Mutating a nanobody against an archaeal HTH HARE-type domain-containing protein

The target, an HTH HARE-type domain-containing protein from Archaea: MTTMPLRGSAFERIRDVVTEHGTGEPLTAREILCLLDESDAHEEFESTHEIATVLGRRAQAGDVTVIRSSPYRYEL

The starting nanobody, numbered sequentially along its chain: QVQLQESGGGLVQAGGSLRLSCTTSGRTKGVLTMSWFRQAPGEEREFVGAIVWILNRTYYADSVKGRFTISRDNAKNTFYLQMNSLKTEDTAVYYCAAGRLLGYSSSEGYYDYWGQGTQVTVSS

Predicted complex (target, then binder):
Amino acid sequence: MTTMPLRGSAFERIRDVVTEHGTGEPLTAREILCLLDESDAHEEFESTHEIATVLGRRAQAGDVTVIRSSPYRYEL
Amino acid sequence: QVQLQESGGGLVQAGGSLRLSCTTSGRTKGVLTMSWFRQAPGEEREFVGAIVWILNRTYYADSVKGRFTISRDNAKNTFYLQMNSLKTEDTAVYYCAAGRLLGYSSSEGYYDYWGQGTQVTVSS
């Protein structure tokens, strides 16, 4: 049996914070970064580009819905 | 953990204005919503309004819409309730409250931290 890291992937950390504090509403990368800053996970993510990169890759895999507003919004 | 302190209450004539402040201190990480409640003598505590600052959204009870405005000074960890066009029925003890979810509710149970209150008295 393969063990998973205790902290999980970057995506899993973002999803956990958004799920714990969110209301299900789609959020921008900036809003997600602000939310991470208000949690204990902020030190692992320093830019909106990093958030958008992680979520964009998972959107290509079908794990995240992207709403193509300006700026993009992510539904986790 | 989180301490909330209201200030700015007092006596004001009907039609007047007053600004309340709520200063936060302590372990404020994870506080995402601030709200104002009020309680008149013999009444249950009622929701006045809330701010969810990450979303740039404010919410108000119908009874105060257009007269009251909530704002935040992030640099000072201070939230304000600007009360204009005051009426005698606005007389109450005003409380600020803080919550940990990215949203708001008119229910007292939604909020984890409460201030001690500040009295507002509106005379005719």

All structures and binding outcomes described here are computed predictions, not measurements.

Mutant 1. The binder's Trp53 grazes the target's Glu38, and Arg57, also in CDR2, forms a salt bridge with the target's Glu25. What happens when W53N and R57N put asparagine in both places? Result: The mutant ranks lower than the starting design, which remains the parent sequence, the one on which further mutations are made. No reliable binding arrangement emerges. Losing the charge pair is a plausible cause, although removing the large aromatic ring may also matter.

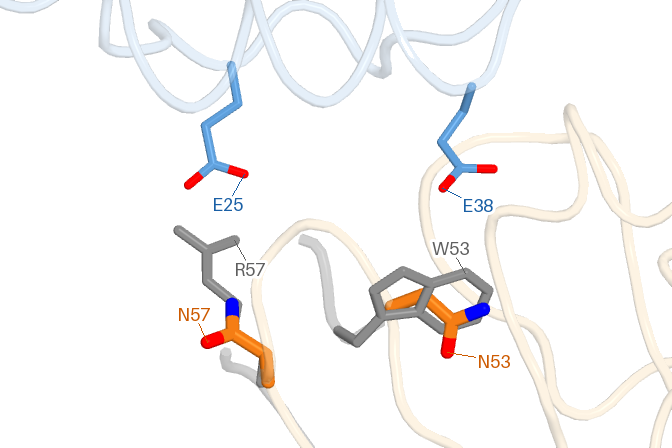
R57N and W53N are overlaid on the parent's pose near target Glu25 and Glu38, with old side chains gray, new ones orange and target residues blue. Only one of the repeated predictions is pictured each time, with dashes for its possible hydrogen bonds; some don't hold up in repeat predictions, and the text doesn't count them.

Mutant 2. In CDR2, Ile54 rests against the target's Glu31 and Cys34, while Ser107 in CDR3 has no lasting contact. How does the binder fare with I54L and S107P? Result: It is a poorer predicted binder, and its placement on the target is uncertain. Leucine branches differently and may fit less well, or proline may bend CDR3 unfavorably.

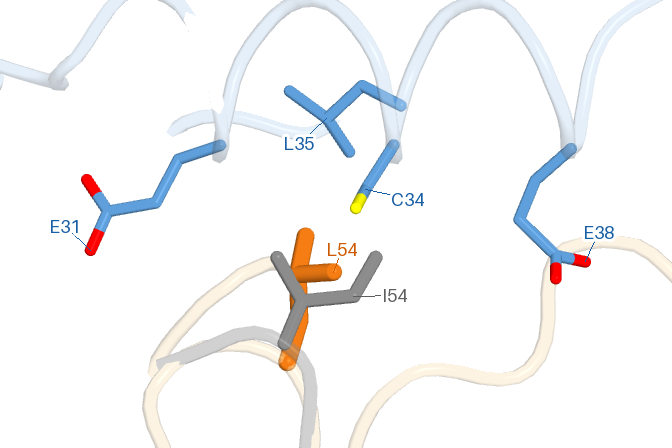
I54L is shown with target Glu31, Cys34, Leu35 and Glu38.

Mutant 3. What do T28M and L32N do in CDR1, where Thr28 only brushes the target's Glu38 and Leu32 nestles against the target's His21, Leu35 and Glu38? Result: This pair ranks lower, with no convincing complex. Asparagine is close to leucine in size but polar, so it probably suits the patch around Leu35 poorly. A cost from the methionine cannot be excluded.

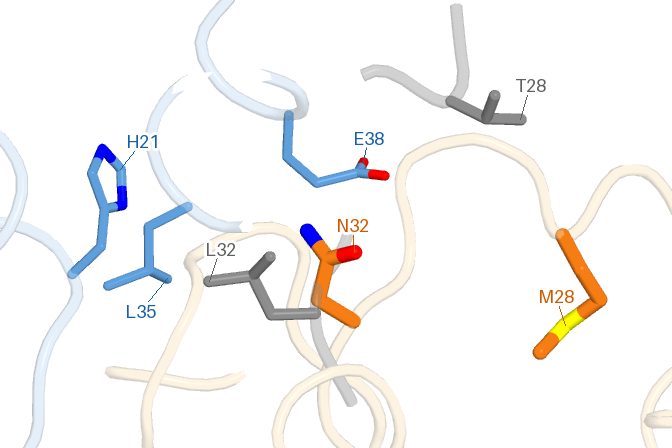
L32N and T28M appear beside target His21, Leu35 and Glu38.

Mutant 4. The binder's Lys29 lies against the target's Glu38, and its neighbor Gly30 makes a backbone-to-backbone hydrogen bond with the same residue. What follows from K29N and G30K, which move the lysine one step along CDR1? Result: Predicted binding is poorer, and the nanobody finds no well-defined position. Glycine allows backbone shapes that other residues resist, and the hydrogen bond may depend on one of them.

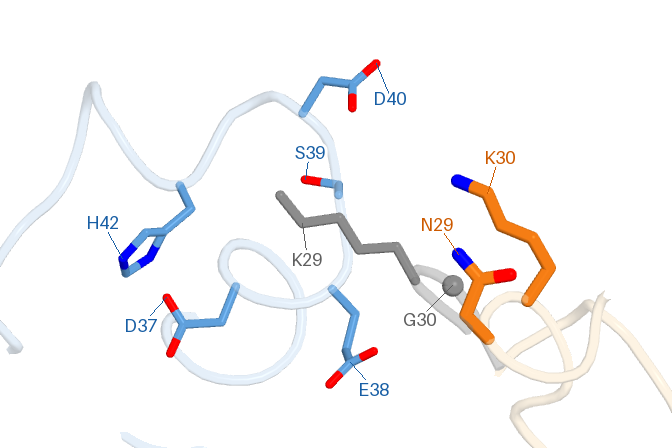
K29N and G30K are drawn with target Asp37, Glu38, Ser39 and Asp40.

Mutant 5. Suppose G30K is paired with L102M instead. Gly30 bonds to the backbone of the target's Glu38, while Leu102 in CDR3 bonds backbone to backbone with the target's His21 and leans on its Leu27. Where does this combination rank? Result: It ranks lower than the parent sequence and cannot be placed with confidence. The recurring G30K is a reasonable suspect, though flexible methionine may also be an imperfect substitute for leucine.

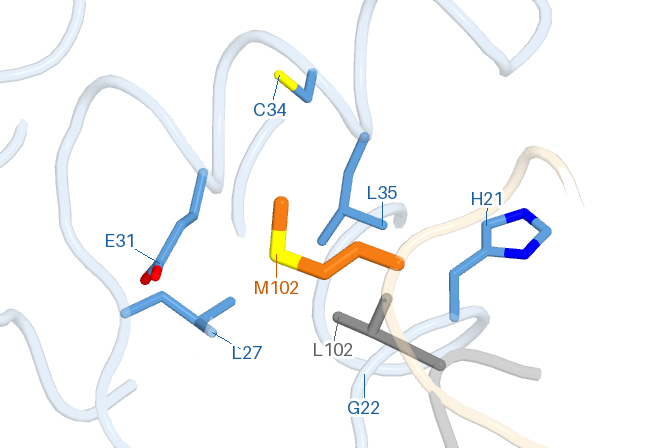
L102M is shown among target His21, Gly22, Leu27 and Leu35.

Mutant 6. The binder's Leu101 sits against the target's His21. What if L101T makes it smaller and more polar, while G30Y puts a ring on the residue that bonds to the backbone of the target's Glu38? Result: The mutant is a poorer predicted binder, without a dependable picture of its contacts. Tyrosine may crowd or reshape CDR1, but its effect cannot be separated from that of the threonine.

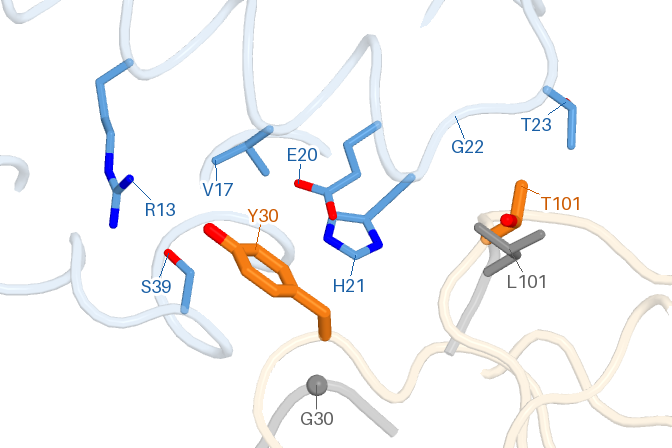
L101T and G30Y appear with target residues including Glu20, His21 and Ser39.

Mutant 7. L32W enlarges the binder side chain facing the target's His21, Leu35 and Glu38. R100K keeps a positive charge at Arg100, a CDR3 residue with a backbone hydrogen bond to that histidine. How do the two fare together? Result: They rank lower, and the modelled complex is ill defined. Tryptophan may be too bulky for this patch, or lysine may lack the reach of arginine.

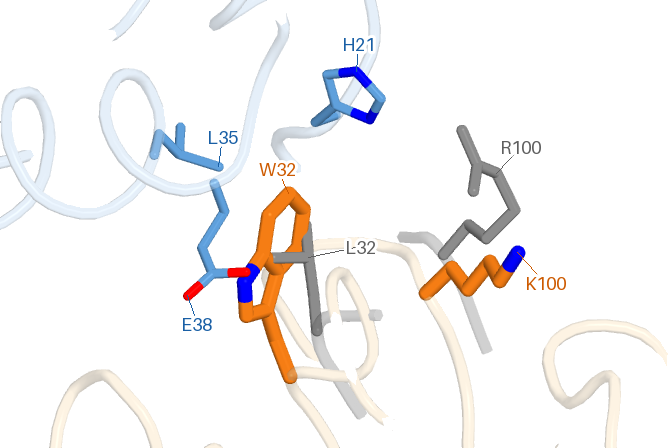
L32W and R100K are shown near target His21, Leu35 and Glu38.

Mutant 8. The binder's Val31 makes only glancing contact with the target's Glu38, and Leu101 rests on the target's His21. What comes of adding a carbon with V31I and a positive charge with L101K? Result: The parent sequence stays, because this mutant ranks lower. No trustworthy arrangement is predicted, so the contacts cannot tell us which mutation is responsible, or why.

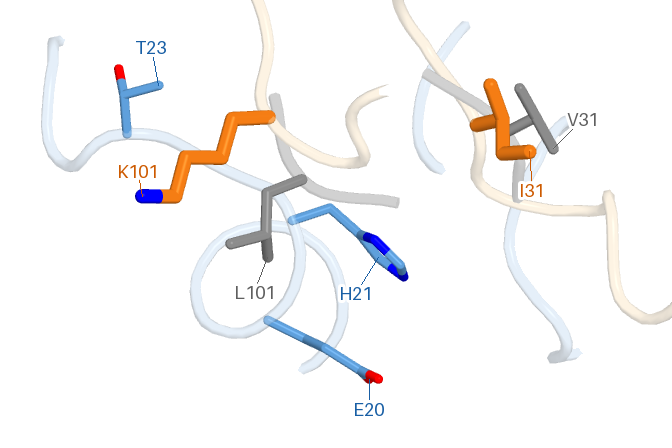
L101K and V31I are drawn with target Glu20, His21 and Thr23.

Mutant 9. What about K29R with L102Q? The binder's Lys29 touches the target's Glu38, and Leu102 meets both the backbone of the target's His21 and its Leu27. Result: This is a poorer predicted binder whose position on the target is unresolved. Glutamine could in principle keep the backbone bond, but its polar amide is probably a poor partner for Leu27. The arginine may contribute too.

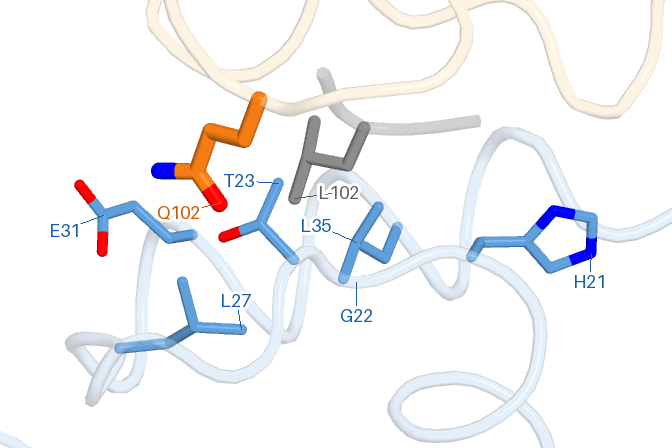
L102Q appears among target His21, Leu27, Glu31 and Leu35.

Mutant 10. The binder's Ile54 covers the target's Glu31 and Cys34, and Arg100 has its backbone hydrogen bond to the target's His21. What happens when I54T adds polarity and R100L removes a charge? Result: The mutant ranks lower and yields no clear binding geometry. Threonine offers less nonpolar surface to the target helix, and leucine gives up a positive charge near an acidic site; either could explain the drop.

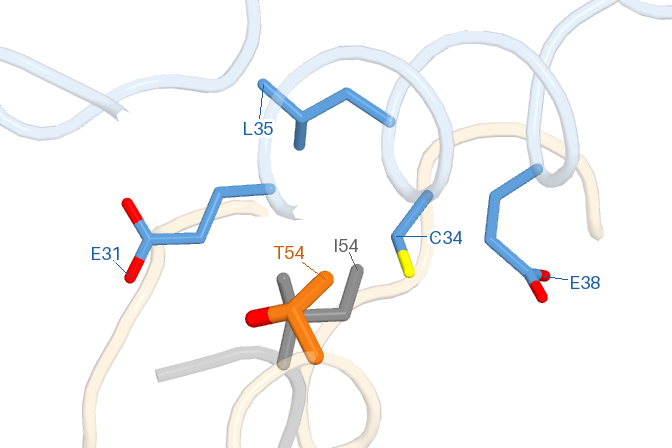
I54T is shown beside target Glu31, Cys34, Leu35 and Glu38.

Mutant 11. The binder's Leu32 and Leu101 both touch the target's His21, and Leu32 also reaches the target's Leu35 and Glu38. How do L32F and L101N change the ranking? Result: The mutant ranks far higher and becomes the parent sequence. Phe32 keeps the old partners and adds the target's Ser39, Asn101 still rests on His21, and the binder's Leu102 now reaches Leu35. A phenyl ring plausibly fills this patch better than leucine without the bulk of tryptophan, though the gain belongs to the pair of mutations.

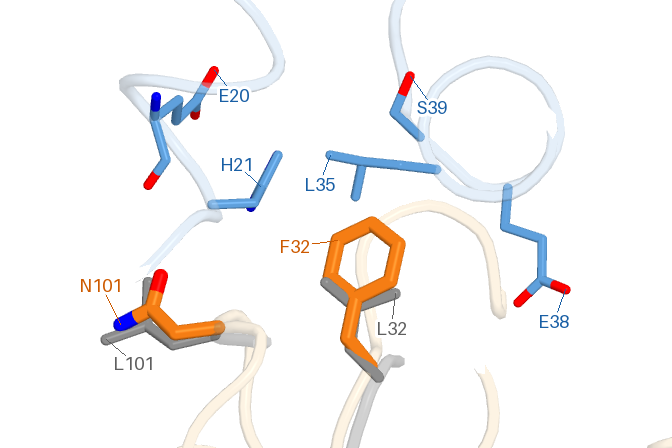
L32F and L101N are drawn with target Glu20, His21, Leu35, Glu38 and Ser39.

Mutant 12. In the new parent sequence, Arg100 forms a salt bridge with the target's Glu20, and Leu102 lies against the target's Gly22, Leu27 and Leu35. Both make backbone hydrogen bonds with its His21. What if R100Y and L102H put rings at these positions? Result: Predicted binding is far poorer, and no credible complex forms. Tyrosine cannot supply the salt bridge, and histidine is probably too polar or wrongly shaped for the target's leucines.

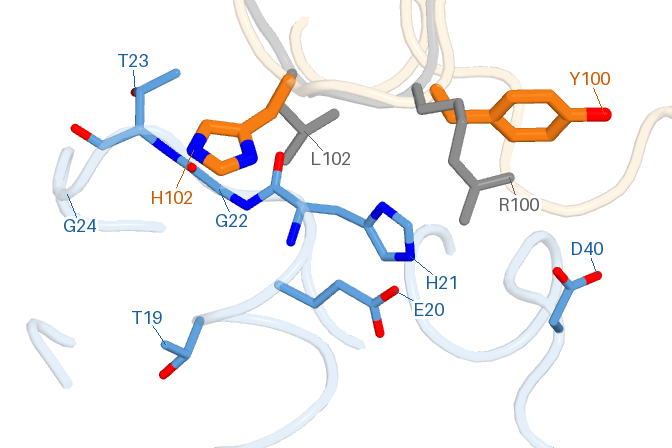
L102H and R100Y are overlaid on the parent's pose near target Glu20, His21, Gly22 and Asp40.

Mutant 13. The binder's Thr33 has no persistent contact with the target, while Asn101 sits on the target's His21. What is the effect of T33S with N101K? Result: This is a far better predicted binder, and both mutations join Phe32 in the parent sequence. Ser33 still makes no stable contact, but Lys101 stays against His21 and adds a hydrogen bond to the backbone of the target's Glu20. The long, positive side chain plausibly suits this acidic edge. Yet Lys101 is also present in the lower-ranking mutant 8, so its value may depend on the surrounding sequence, and Ser33 may help indirectly.

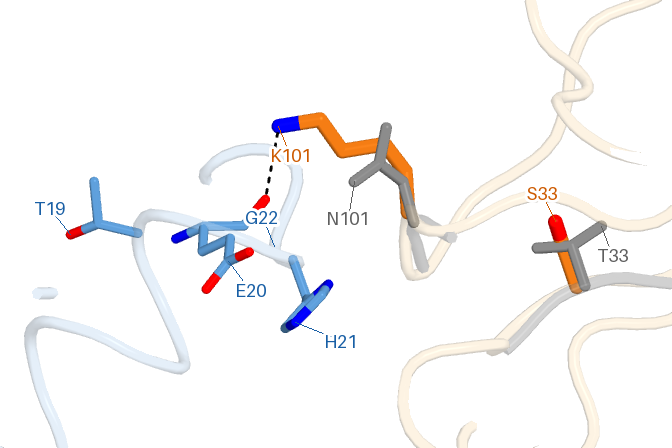
N101K and T33S appear with target Thr19, Glu20, His21 and Gly22.

Mutant 14. Back in CDR1, Val31 skims the target's Glu38, and Phe32 presses on the target's His21, Leu35, Glu38 and Ser39. Where do V31K and F32H leave the design? Result: It ranks far lower, with no settled placement on the target. Histidine keeps a ring but is smaller and more polar, which suggests that position 32 needs nonpolar bulk. The new lysine could also disturb the loop.

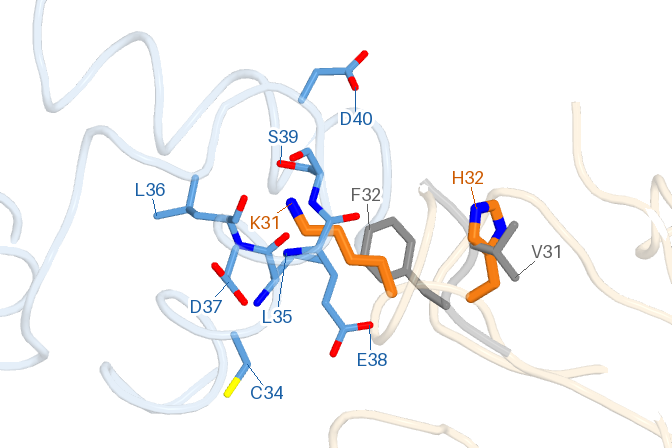
F32H and V31K are overlaid on the parent's pose beside the target stretch from Cys34 to Asp40.

Mutant 15. The binder's Val31 hardly meets the target's Glu38, and Gly99 in CDR3 has no regular partner on the target. What happens when V31T and G99S give each a hydroxyl group? Result: The mutant ranks lower than the parent sequence. Neither new residue holds a contact, but the target's Asp40 loses its salt bridge with the binder's Arg27 and gains one with Arg100. That exchange hints at shifted loops, though it does not clearly explain the decline.

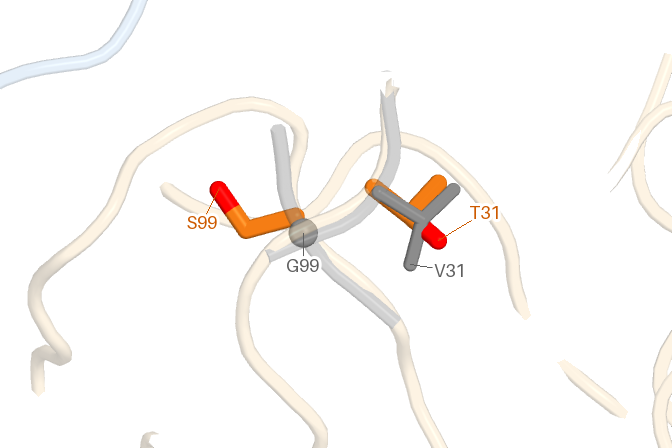
V31T and G99S are shown with no target residue near enough to draw.

Mutant 16. The binder's Gly30 bonds to the backbone of the target's Glu38, while Arg100 pairs with the target's Glu20 and both touches and hydrogen-bonds to its His21. How does the design respond to G30A and R100S? Result: It becomes a far poorer predicted binder. Ala30 has no lasting contact, and Ser100 retains only the backbone hydrogen bond to His21. The lost CDR1 bond and the lost salt bridge probably both contribute.

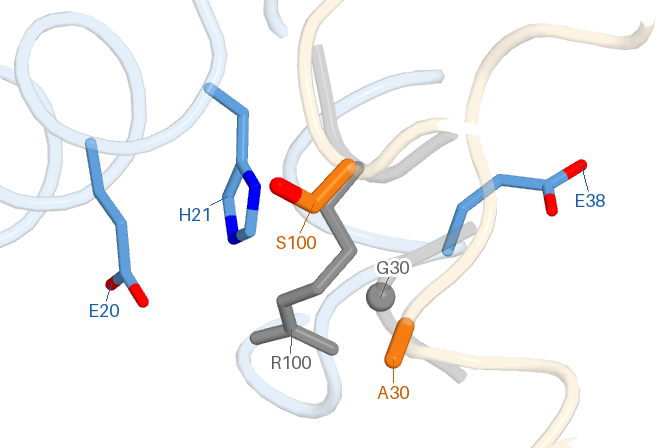
R100S and G30A are drawn with target Glu20, His21 and Glu38.

Mutant 17. What if G30A is combined with R57S, changing the binder's glycine that bonds to the target's Glu38 and the arginine that pairs with the target's Glu25? Result: The mutant ranks far lower. Ala30 loses the backbone bond and merely grazes the target's His21, and Ser57 has no stable partner. The binder's framework residues Arg72 and Lys76 now form salt bridges with Glu38, which suggests that the nanobody has shifted. These new charge pairs apparently do not make up for what is lost.

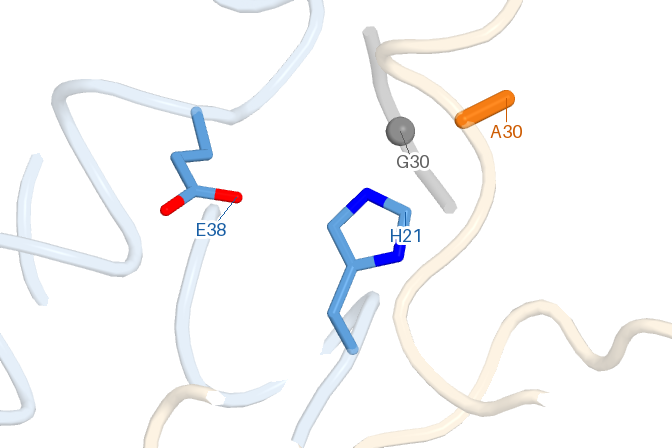
G30A is shown near target His21 and Glu38.

The best design overall is mutant 13, which carries L32F, T33S and L101K relative to the start. It ranks far higher than the starting nanobody, and its interface is predicted with moderate confidence.

Its sequence: QVQLQESGGGLVQAGGSLRLSCTTSGRTKGVFSMSWFRQAPGEEREFVGAIVWILNRTYYADSVKGRFTISRDNAKNTFYLQMNSLKTEDTAVYYCAAGRKLGYSSSEGYYDYWGQGTQVTVSS

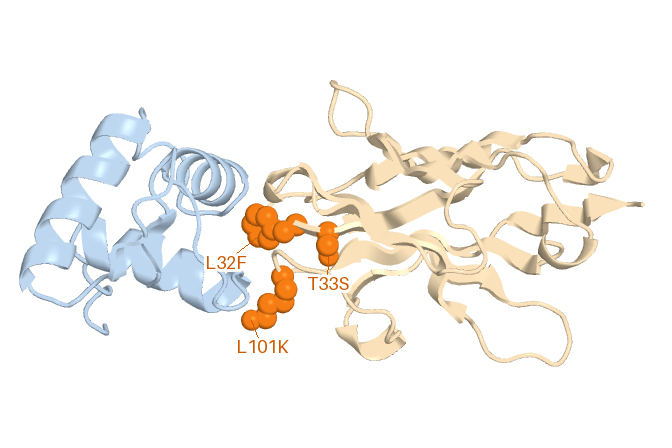
The whole final complex shows the target in pale blue and the binder in pale orange, with the side chains from L32F, T33S and L101K as orange spheres.

What, then, does this target want from a binder? The predictions favor a nonpolar center bordered by positive charges. In the center, the binder's Phe32 covers the target's His21, Leu35, Glu38 and Ser39, Leu102 meets the target's Leu27, and Ile54 lies along the target helix at Glu31, Cys34 and Leu35. Nearby, the binder's Leu55 touches Glu31 and Trp53 hydrogen-bonds to Glu38.

Around the edge, they favor long, basic side chains. The binder's Arg27, Arg57 and Arg100 pair with the target's Asp40, Glu25 and Glu20, respectively, while Lys29 and Lys101 reach the target backbone at Asp37 and Glu20. Backbone hydrogen bonds from the binder's Gly30 to Glu38 and from Leu102 to His21 tie CDR1 and CDR3 to the site.

The predictions argue against replacing Gly30, even with alanine, against polar residues at binder positions 32, 54 and 102, against tryptophan at 32, and against giving up Arg57 or Arg100. Because every mutant changes two residues at once, each of these preferences is an inference from paired mutations.